# Nanobody variants against a PemK/MazF family toxin

The target is a type II toxin-antitoxin system PemK/MazF family toxin from a Campylobacteraceae bacterium.

Target sequence: MKRIEQGDIYLVNFGRKYNSEIGKIRPAVIVQHDMLNRTLPHVRYKGVLVVPLTTDDVITEYKITVSKRENLHKDSFIIANWICTIDYTHILFEKGRLTKLRAQEIEELKKRICALM

Starting nanobody, numbered sequentially along the chain: EVQLVESGGGLVQPGGSLRLSCAASGRTSSINTMGWYRQAPGKGRELVAGIMVIVGWTGYADSVKGRFTISRDNAKNTLYLQMNSLRPEDTAVYYCAFSKSFELFSDPPGWDYWGQGTLVTVSS

Backbone model:
Amino acid sequence: MKRIEQGDIYLVNFGRKYNSEIGKIRPAVIVQHDMLNRTLPHVRYKGVLVVPLTTDDVITEYKITVSKRENLHKDSFIIANWICTIDYTHILFEKGRLTKLRAQEIEELKKRICALM
Amino acid sequence: EVQLVESGGGLVQPGGSLRLSCAASGRTSSINTMGWYRQAPGKGRELVAGIMVIVGWTGYADSVKGRFTISRDNAKNTLYLQMNSLRPEDTAVYYCAFSKSFELFSDPPGWDYWGQGTLVTVSS
Repeated sequence: MKRIEQGDIYLVNFGRKYNSEIGKIRPAVIVQHDMLNRTLPHVRYKGVLVVPLTTDDVITEYKITVSKRENLHKDSFIIANWICTIDYTHILFEKGRLTKLRAQEIEELKKRICALM
Repeated sequence: EVQLVESGGGLVQPGGSLRLSCAASGRTSSINTMGWYRQAPGKGRELVAGIMVIVGWTGYADSVKGRFTISRDNAKNTLYLQMNSLRPEDTAVYYCAFSKSFELFSDPPGWDYWGQGTLVTVSS
């Protein structure tokens, strides 16, 4: 079972789990705490909390800019209130981890998500 | 303002190969996603293969994985679909589609520009 970490960016299939071979595929950041990530092999329901990336430059206070970097060829954005849960099996591991958020970016994202509650 | 024209369809025997081309004209600089769809008689359109420009990634439907290859030539502004080991169930009208969205869609409404289609018939 492949290990994932908070701040990792993978391609994720947001389509239907069953028979969804090509669905709504987007890059997404793993936002859940690494304690939850370490428990995934031991739980029945392998939900993973993520936020998808977008290239749409929406004007919102919940936007975090992710500048282009290795395996992310355009500047992109994370809109914190687009947080959702996906099944671990919807992560496209065969394509590898695209990149990872910097520690400062992870902390900013967590602040924006917590502000929603 | 983006126009797409497919070519390369035709009649081919099972096990044969075809290469489809999708010539794009107009302002393509805002395009983030490109794909090939197909529609068999009496069925809906299904995404067969796609490219996400933001990450340089290609994806395939399981039914064609290992047999079909999507590629593009930026200099010619052309998208390709190389189809090998063709089967009768691959018979369909094939459409190319381009989108300003960076997400790869399975549903046609998420795509901004479409070609008119090219027929592929696989029959012995």

All structures and binding outcomes here are computed, not measured.

## CDR2 and CDR3

Round 1. Does Val55 to Ala, in the binder's CDR2, favour or disfavour binding?

Result: It is predicted to do neither. The model cannot place either version reliably on the target, so there are no contacts to compare. The starting design remains the incumbent, the best so far, on which each new variant is built.

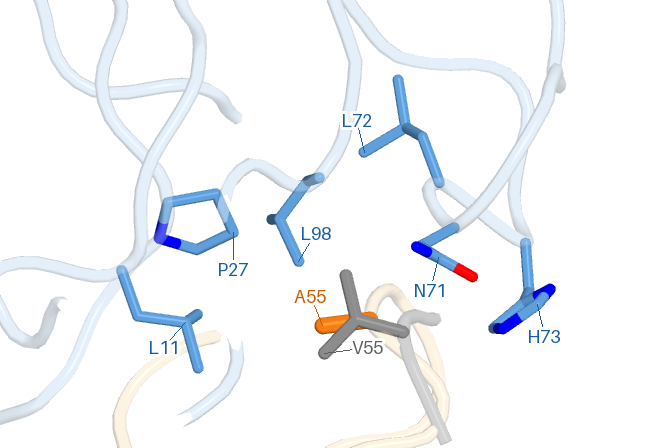
Val55 to Ala near target Leu11, Pro27 and Leu98, with the old side chain gray, the new one orange and target residues blue. Each close-up shows one of several predicted models, with close polar atoms joined by dashes; the text follows the consensus of the predictions, so the two can differ.

Round 2. Is Phe105 to Ser, in CDR3, a help, a hindrance or neither?

Result: A large help to predicted binding, and this variant becomes the incumbent. The binder now adopts a well-defined position, although Ser105 only grazes target Gly23 and Lys24. The gain probably comes from removing the bulky ring, which may keep the loop from seating.

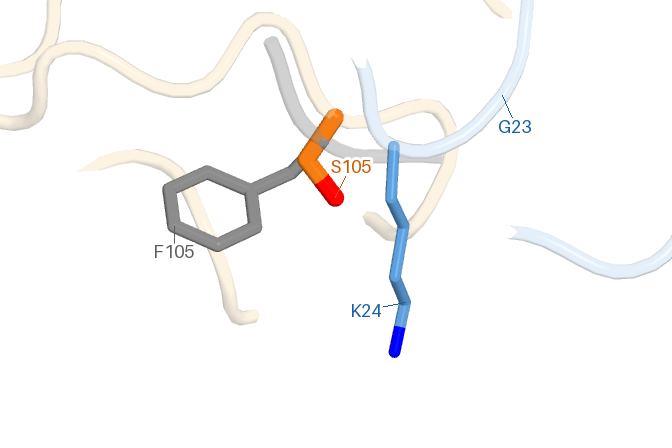
Phe105 to Ser beside target Gly23 and Lys24.

Round 3. How does binding shift, if at all, with Phe102 to Ile in CDR3?

Result: Predicted binding shifts upward, and the mutation is kept. Like Phe, Ile rests against target Leu53, Thr54 and Thr55, but it also reaches target Pro27. In CDR1, the Ile31 backbone gains a hydrogen bond to target Lys74, and Asn32 gains one to target Thr55. The compact, branched side chain may let both loops settle better.

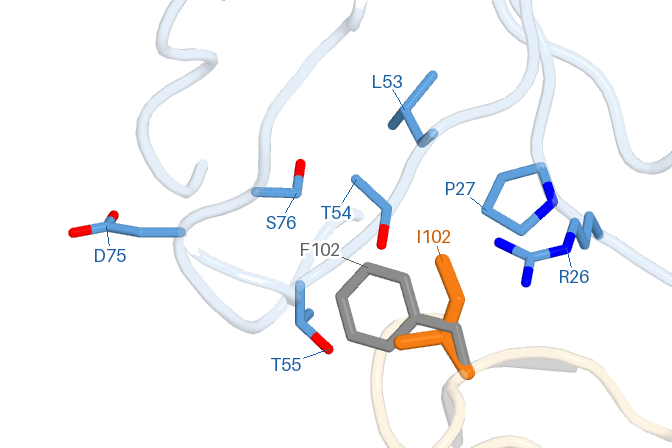
Phe102 to Ile among target Pro27, Leu53, Thr54 and Thr55.

Round 4. What verdict would you give Met52 to Tyr, in CDR2?

Result: Very unfavourable; predicted binding drops sharply, and Met stays. Met52 lies against target Leu11, Ile25 and Arg26, whereas the Tyr variant has no dependable placement. A rigid ring may not fit where a flexible chain does.

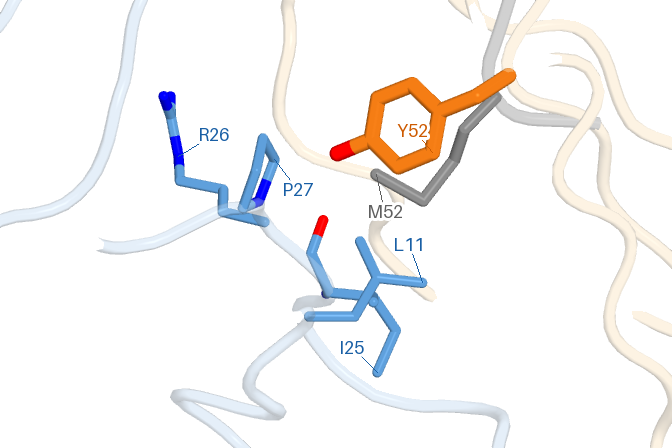
Met52 to Tyr, overlaid on the earlier design's pose, with target Leu11, Ile25, Arg26 and Pro27.

Round 5. Does Val55 to Tyr, in CDR2, favour or disfavour binding?

Result: It strongly disfavours modelled binding, so the incumbent stands. Both side chains contact target Leu11, Pro27 and Leu98. CDR2 gains hydrogen bonds to target His73, Glu94 and Lys95, but the CDR1 bonds from round 3 disappear and binder Ile54 leaves target Leu72. Fitting Tyr onto this hydrophobic patch seems to displace its neighbours.

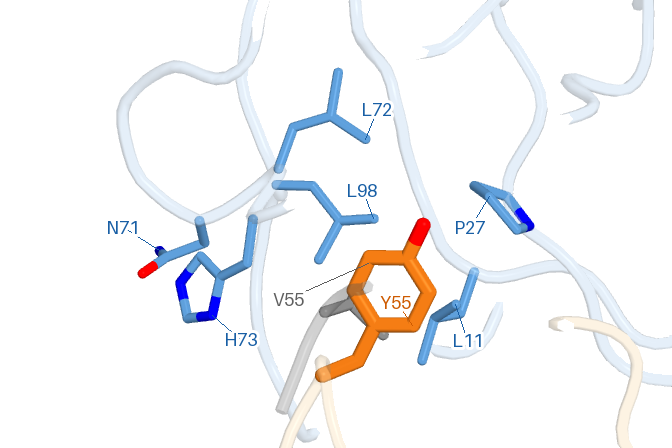
Val55 to Tyr near target Leu11, Pro27, Leu72 and Leu98.

## CDR3 along the target strand, and CDR1

Round 6. Are Glu103 to Asp and Leu104 to Trp, together in CDR3, a help, a hindrance or neither?

Result: A large hindrance in the prediction, and neither is kept. The shorter Asp retains the salt bridge to target Arg26 but loses Glu's packing against it. Trp preserves the backbone hydrogen bond with target Ile25 and adds contact with target Ile22. Among other rearrangements, binder Ile102 trades target Leu53 for Arg26. Either lost reach or added bulk could be responsible.

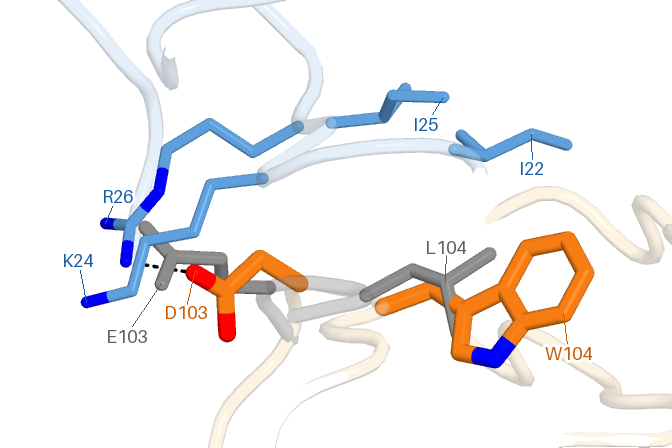
Glu103 to Asp and Leu104 to Trp with target Ile22, Lys24, Ile25 and Arg26.

Round 7. How does binding shift, if at all, with Ser29 to Gly in CDR1?

Result: Predicted binding doesn't shift appreciably, and Ser stays. Either residue only brushes target Lys74, suggesting that this side chain contributes little. Binder Ile31 loses its backbone hydrogen bond to that lysine at no evident cost.

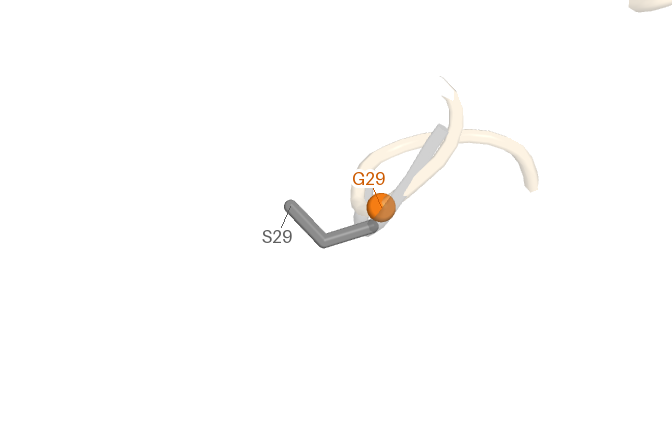
Ser29 to Gly, with no target residue near enough to draw.

Round 8. What is your verdict on Ser106 to Lys, in CDR3?

Result: Unfavourable; computed binding falls steeply, and the incumbent holds. Ser106 nestles against target Gly23, hydrogen bonding to its backbone through both main chain and hydroxyl. Lys keeps only the main-chain bond, and binder Asp107 loses its salt bridge to target Lys24. The missing hydroxyl and an extra positive charge near that lysine are both plausible causes.

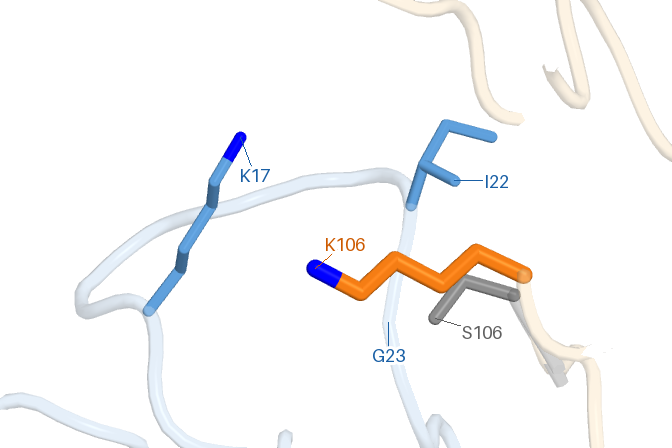
Ser106 to Lys with target Lys17, Ile22 and Gly23.

## The hydrophobic face of CDR2

Round 9. Do Val55 to Ala and Trp57 to Phe together favour or disfavour binding?

Result: They do neither in the model, and are not carried forward. Ala keeps contact with target Leu11 and Leu98 but no longer reaches Pro27. Phe, like Trp, meets target Leu11, Leu92 and Lys95, while exchanging Ile25 for Glu21. The smaller pair apparently still covers enough of this largely nonpolar surface.

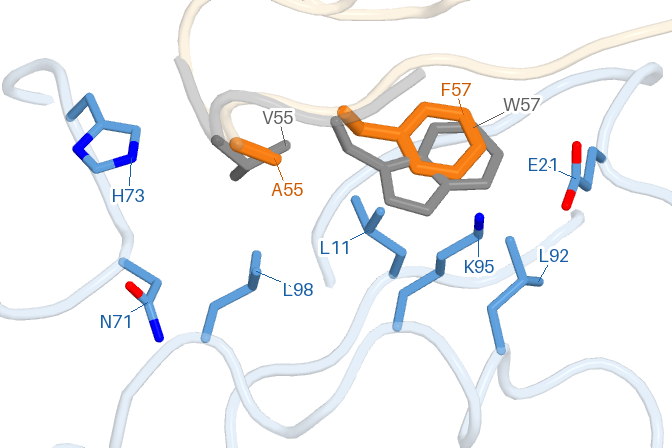
Val55 to Ala and Trp57 to Phe near target Leu11, Leu92, Lys95 and Leu98.

Round 10. Is Met52 to Ile combined with Trp57 to Phe a help, a hindrance or neither?

Result: Neither, really; predicted binding is similar and the incumbent remains. Ile52 touches target Ile25 but gives up Leu11 and Arg26, while Phe57 keeps all of Trp's partners. Binder Ile102 loses target Thr54 and Thr55, though a new hydrogen bond from the binder's Thr58 backbone to target Lys95 may help offset the losses.

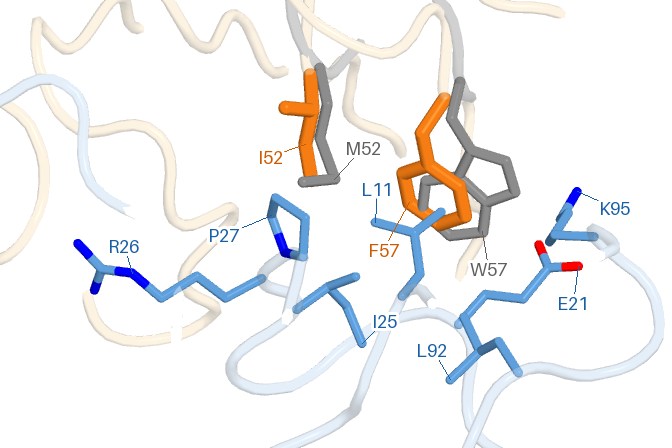
Met52 to Ile and Trp57 to Phe near target Leu11, Ile25, Leu92 and Lys95.

## Around the target's Gly23 and His73 loops

Round 11. How does binding shift, if at all, with Ser105 to His in CDR3?

Result: It shifts downward in the prediction, so Ser stays. His presses against target Lys24, which Ser hardly touches, but the CDR1 hydrogen bonds from round 3 vanish and binder Ile102 loses target Leu53. A ring here may gain local contact at the expense of the wider fit.

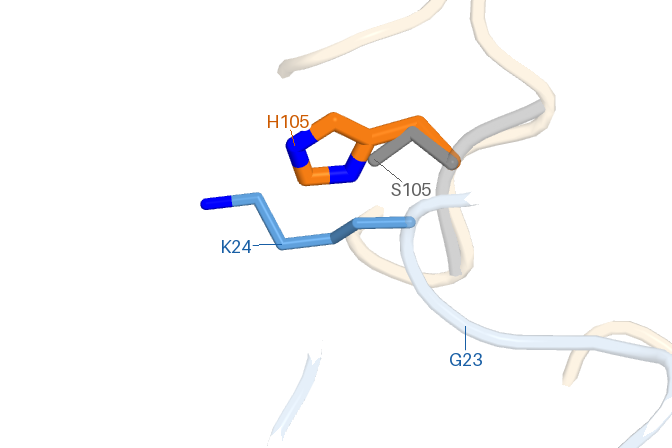
Ser105 to His beside target Gly23 and Lys24.

Round 12. What verdict would you give Gly56 to Asp in CDR2, together with Leu104 to Val in CDR3?

Result: Favourable; predicted binding goes up, and both mutations enter the incumbent. Asp56 hydrogen bonds to target His73, which Gly only skims. Val104 keeps Leu's backbone bond with target Ile25, and its branched shape generally suits strand pairing. Binder Val53 also gains contact with target Lys74, and framework Asp62 forms a backbone bond with target Ser20. Neither mutation is tested alone, so the credit belongs to the pair.

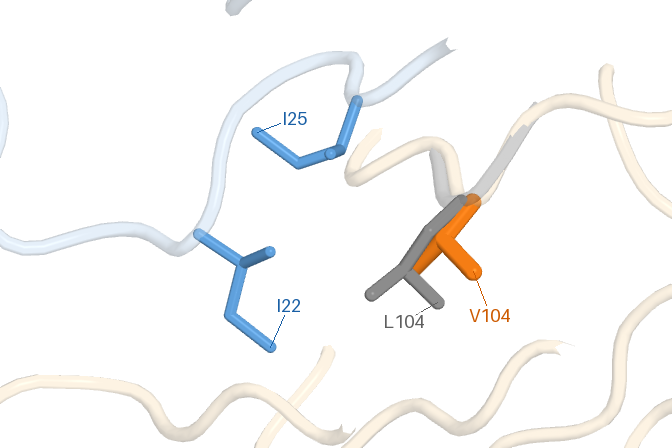
Leu104 to Val with target Ile22 and Ile25.

Round 13. Does Ile54 to Met, in CDR2, favour or disfavour binding?

Result: It is predicted to do neither, and Ile stays. Both residues lie against target Leu72 and Lys74 and share a backbone bond with target His73, so either hydrophobic chain seems adequate. Binder Val53 loses contact with target Lys74, and binder Trp57 with target Lys95, without a clear penalty.

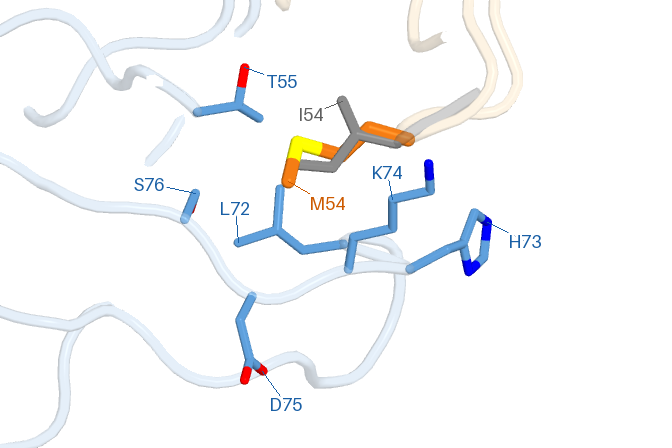
Ile54 to Met near target Leu72, His73 and Lys74.

Round 14. Is Ser105 to Phe, restoring the starting CDR3 residue, a help, a hindrance or neither?

Result: A large hindrance to computed binding, and it is dropped. Phe makes only glancing contact with target Gly23. Meanwhile, binder Asp62 parts from target Ser20, and binder Lys100 loses its backbone bond to target Thr55. As with His, the ring appears to disturb seating elsewhere.

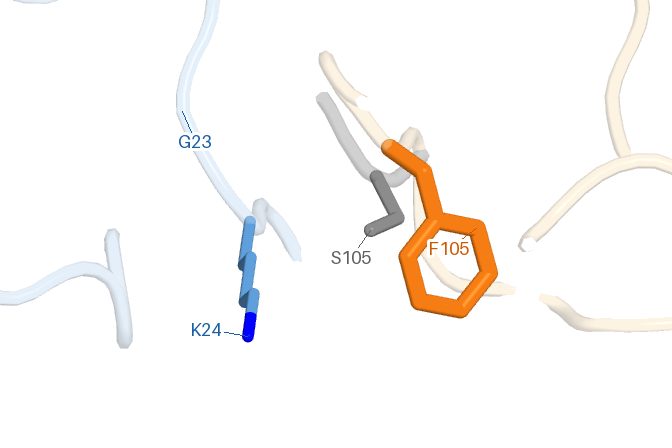
Ser105 to Phe beside target Gly23 and Lys24.

Round 15. How does binding shift, if at all, with Asn32 to Tyr in CDR1 plus Ser105 to Gly in CDR3?

Result: Predicted binding shifts far downward, and the incumbent stands. Asn32 hydrogen bonds to target Thr55 and Lys74; Tyr only leans on them and bonds instead to the backbone of target Asp75. Binder Ile31 and Asp62 also lose their backbone bonds to the target. Gly105, like Ser, scarcely meets target Gly23 and Lys24. The altered CDR1 bonding could explain the drop, but so could a more flexible CDR3.

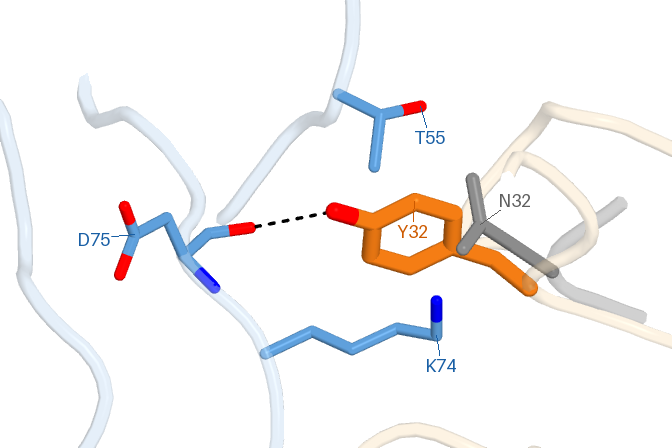
Asn32 to Tyr with target Thr55, Lys74 and Asp75.

## The whole interface

The best design is the round 12 variant, carrying Gly56 to Asp, Phe102 to Ile, Leu104 to Val and Phe105 to Ser. Its predicted binding is far better than that of the start, and its interface is modelled with confidence.

Final sequence: EVQLVESGGGLVQPGGSLRLSCAASGRTSSINTMGWYRQAPGKGRELVAGIMVIVDWTGYADSVKGRFTISRDNAKNTLYLQMNSLRPEDTAVYYCAFSKSIEVSSDPPGWDYWGQGTLVTVSS

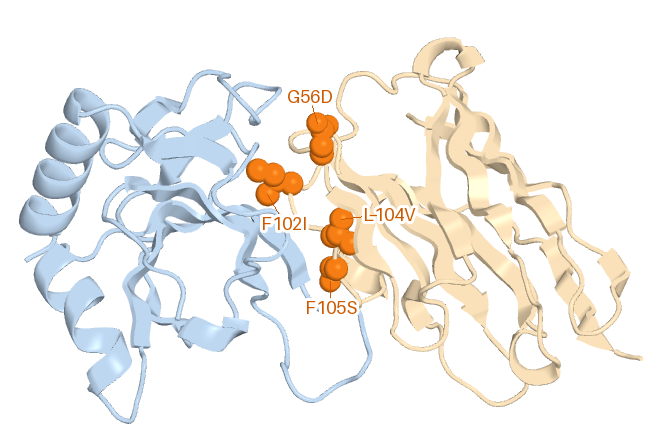
The final complex, with the target pale blue, the binder pale orange and side chains that differ from the start as orange spheres.

The predictions favour a CDR3 that pairs backbone to backbone with target Ile25 and Gly23, through binder Val104 and Ser106. Ile is preferred to Phe at 102 and Ser to a ring at 105, while Ser106 supplies a bonding hydroxyl. The binder's acidic Glu103 and Asp107 meet target Arg26 and Lys24.

In CDR2, they favour hydrophobic side chains at 52, 55 and 57 around target Leu11, and at 54 against target Leu72, with room for conservative swaps. Polar residues complete the interface: binder Asn32 bonds to target Thr55 and Lys74, and binder Asp56, favoured together with Val104, bonds to target His73.

The predictions argue against Tyr at binder position 52 or 55, Phe or His at 105, and Lys at 106. They also disfavour Asp103 with Trp104, and Tyr32 with Gly105, each judged only as a pair.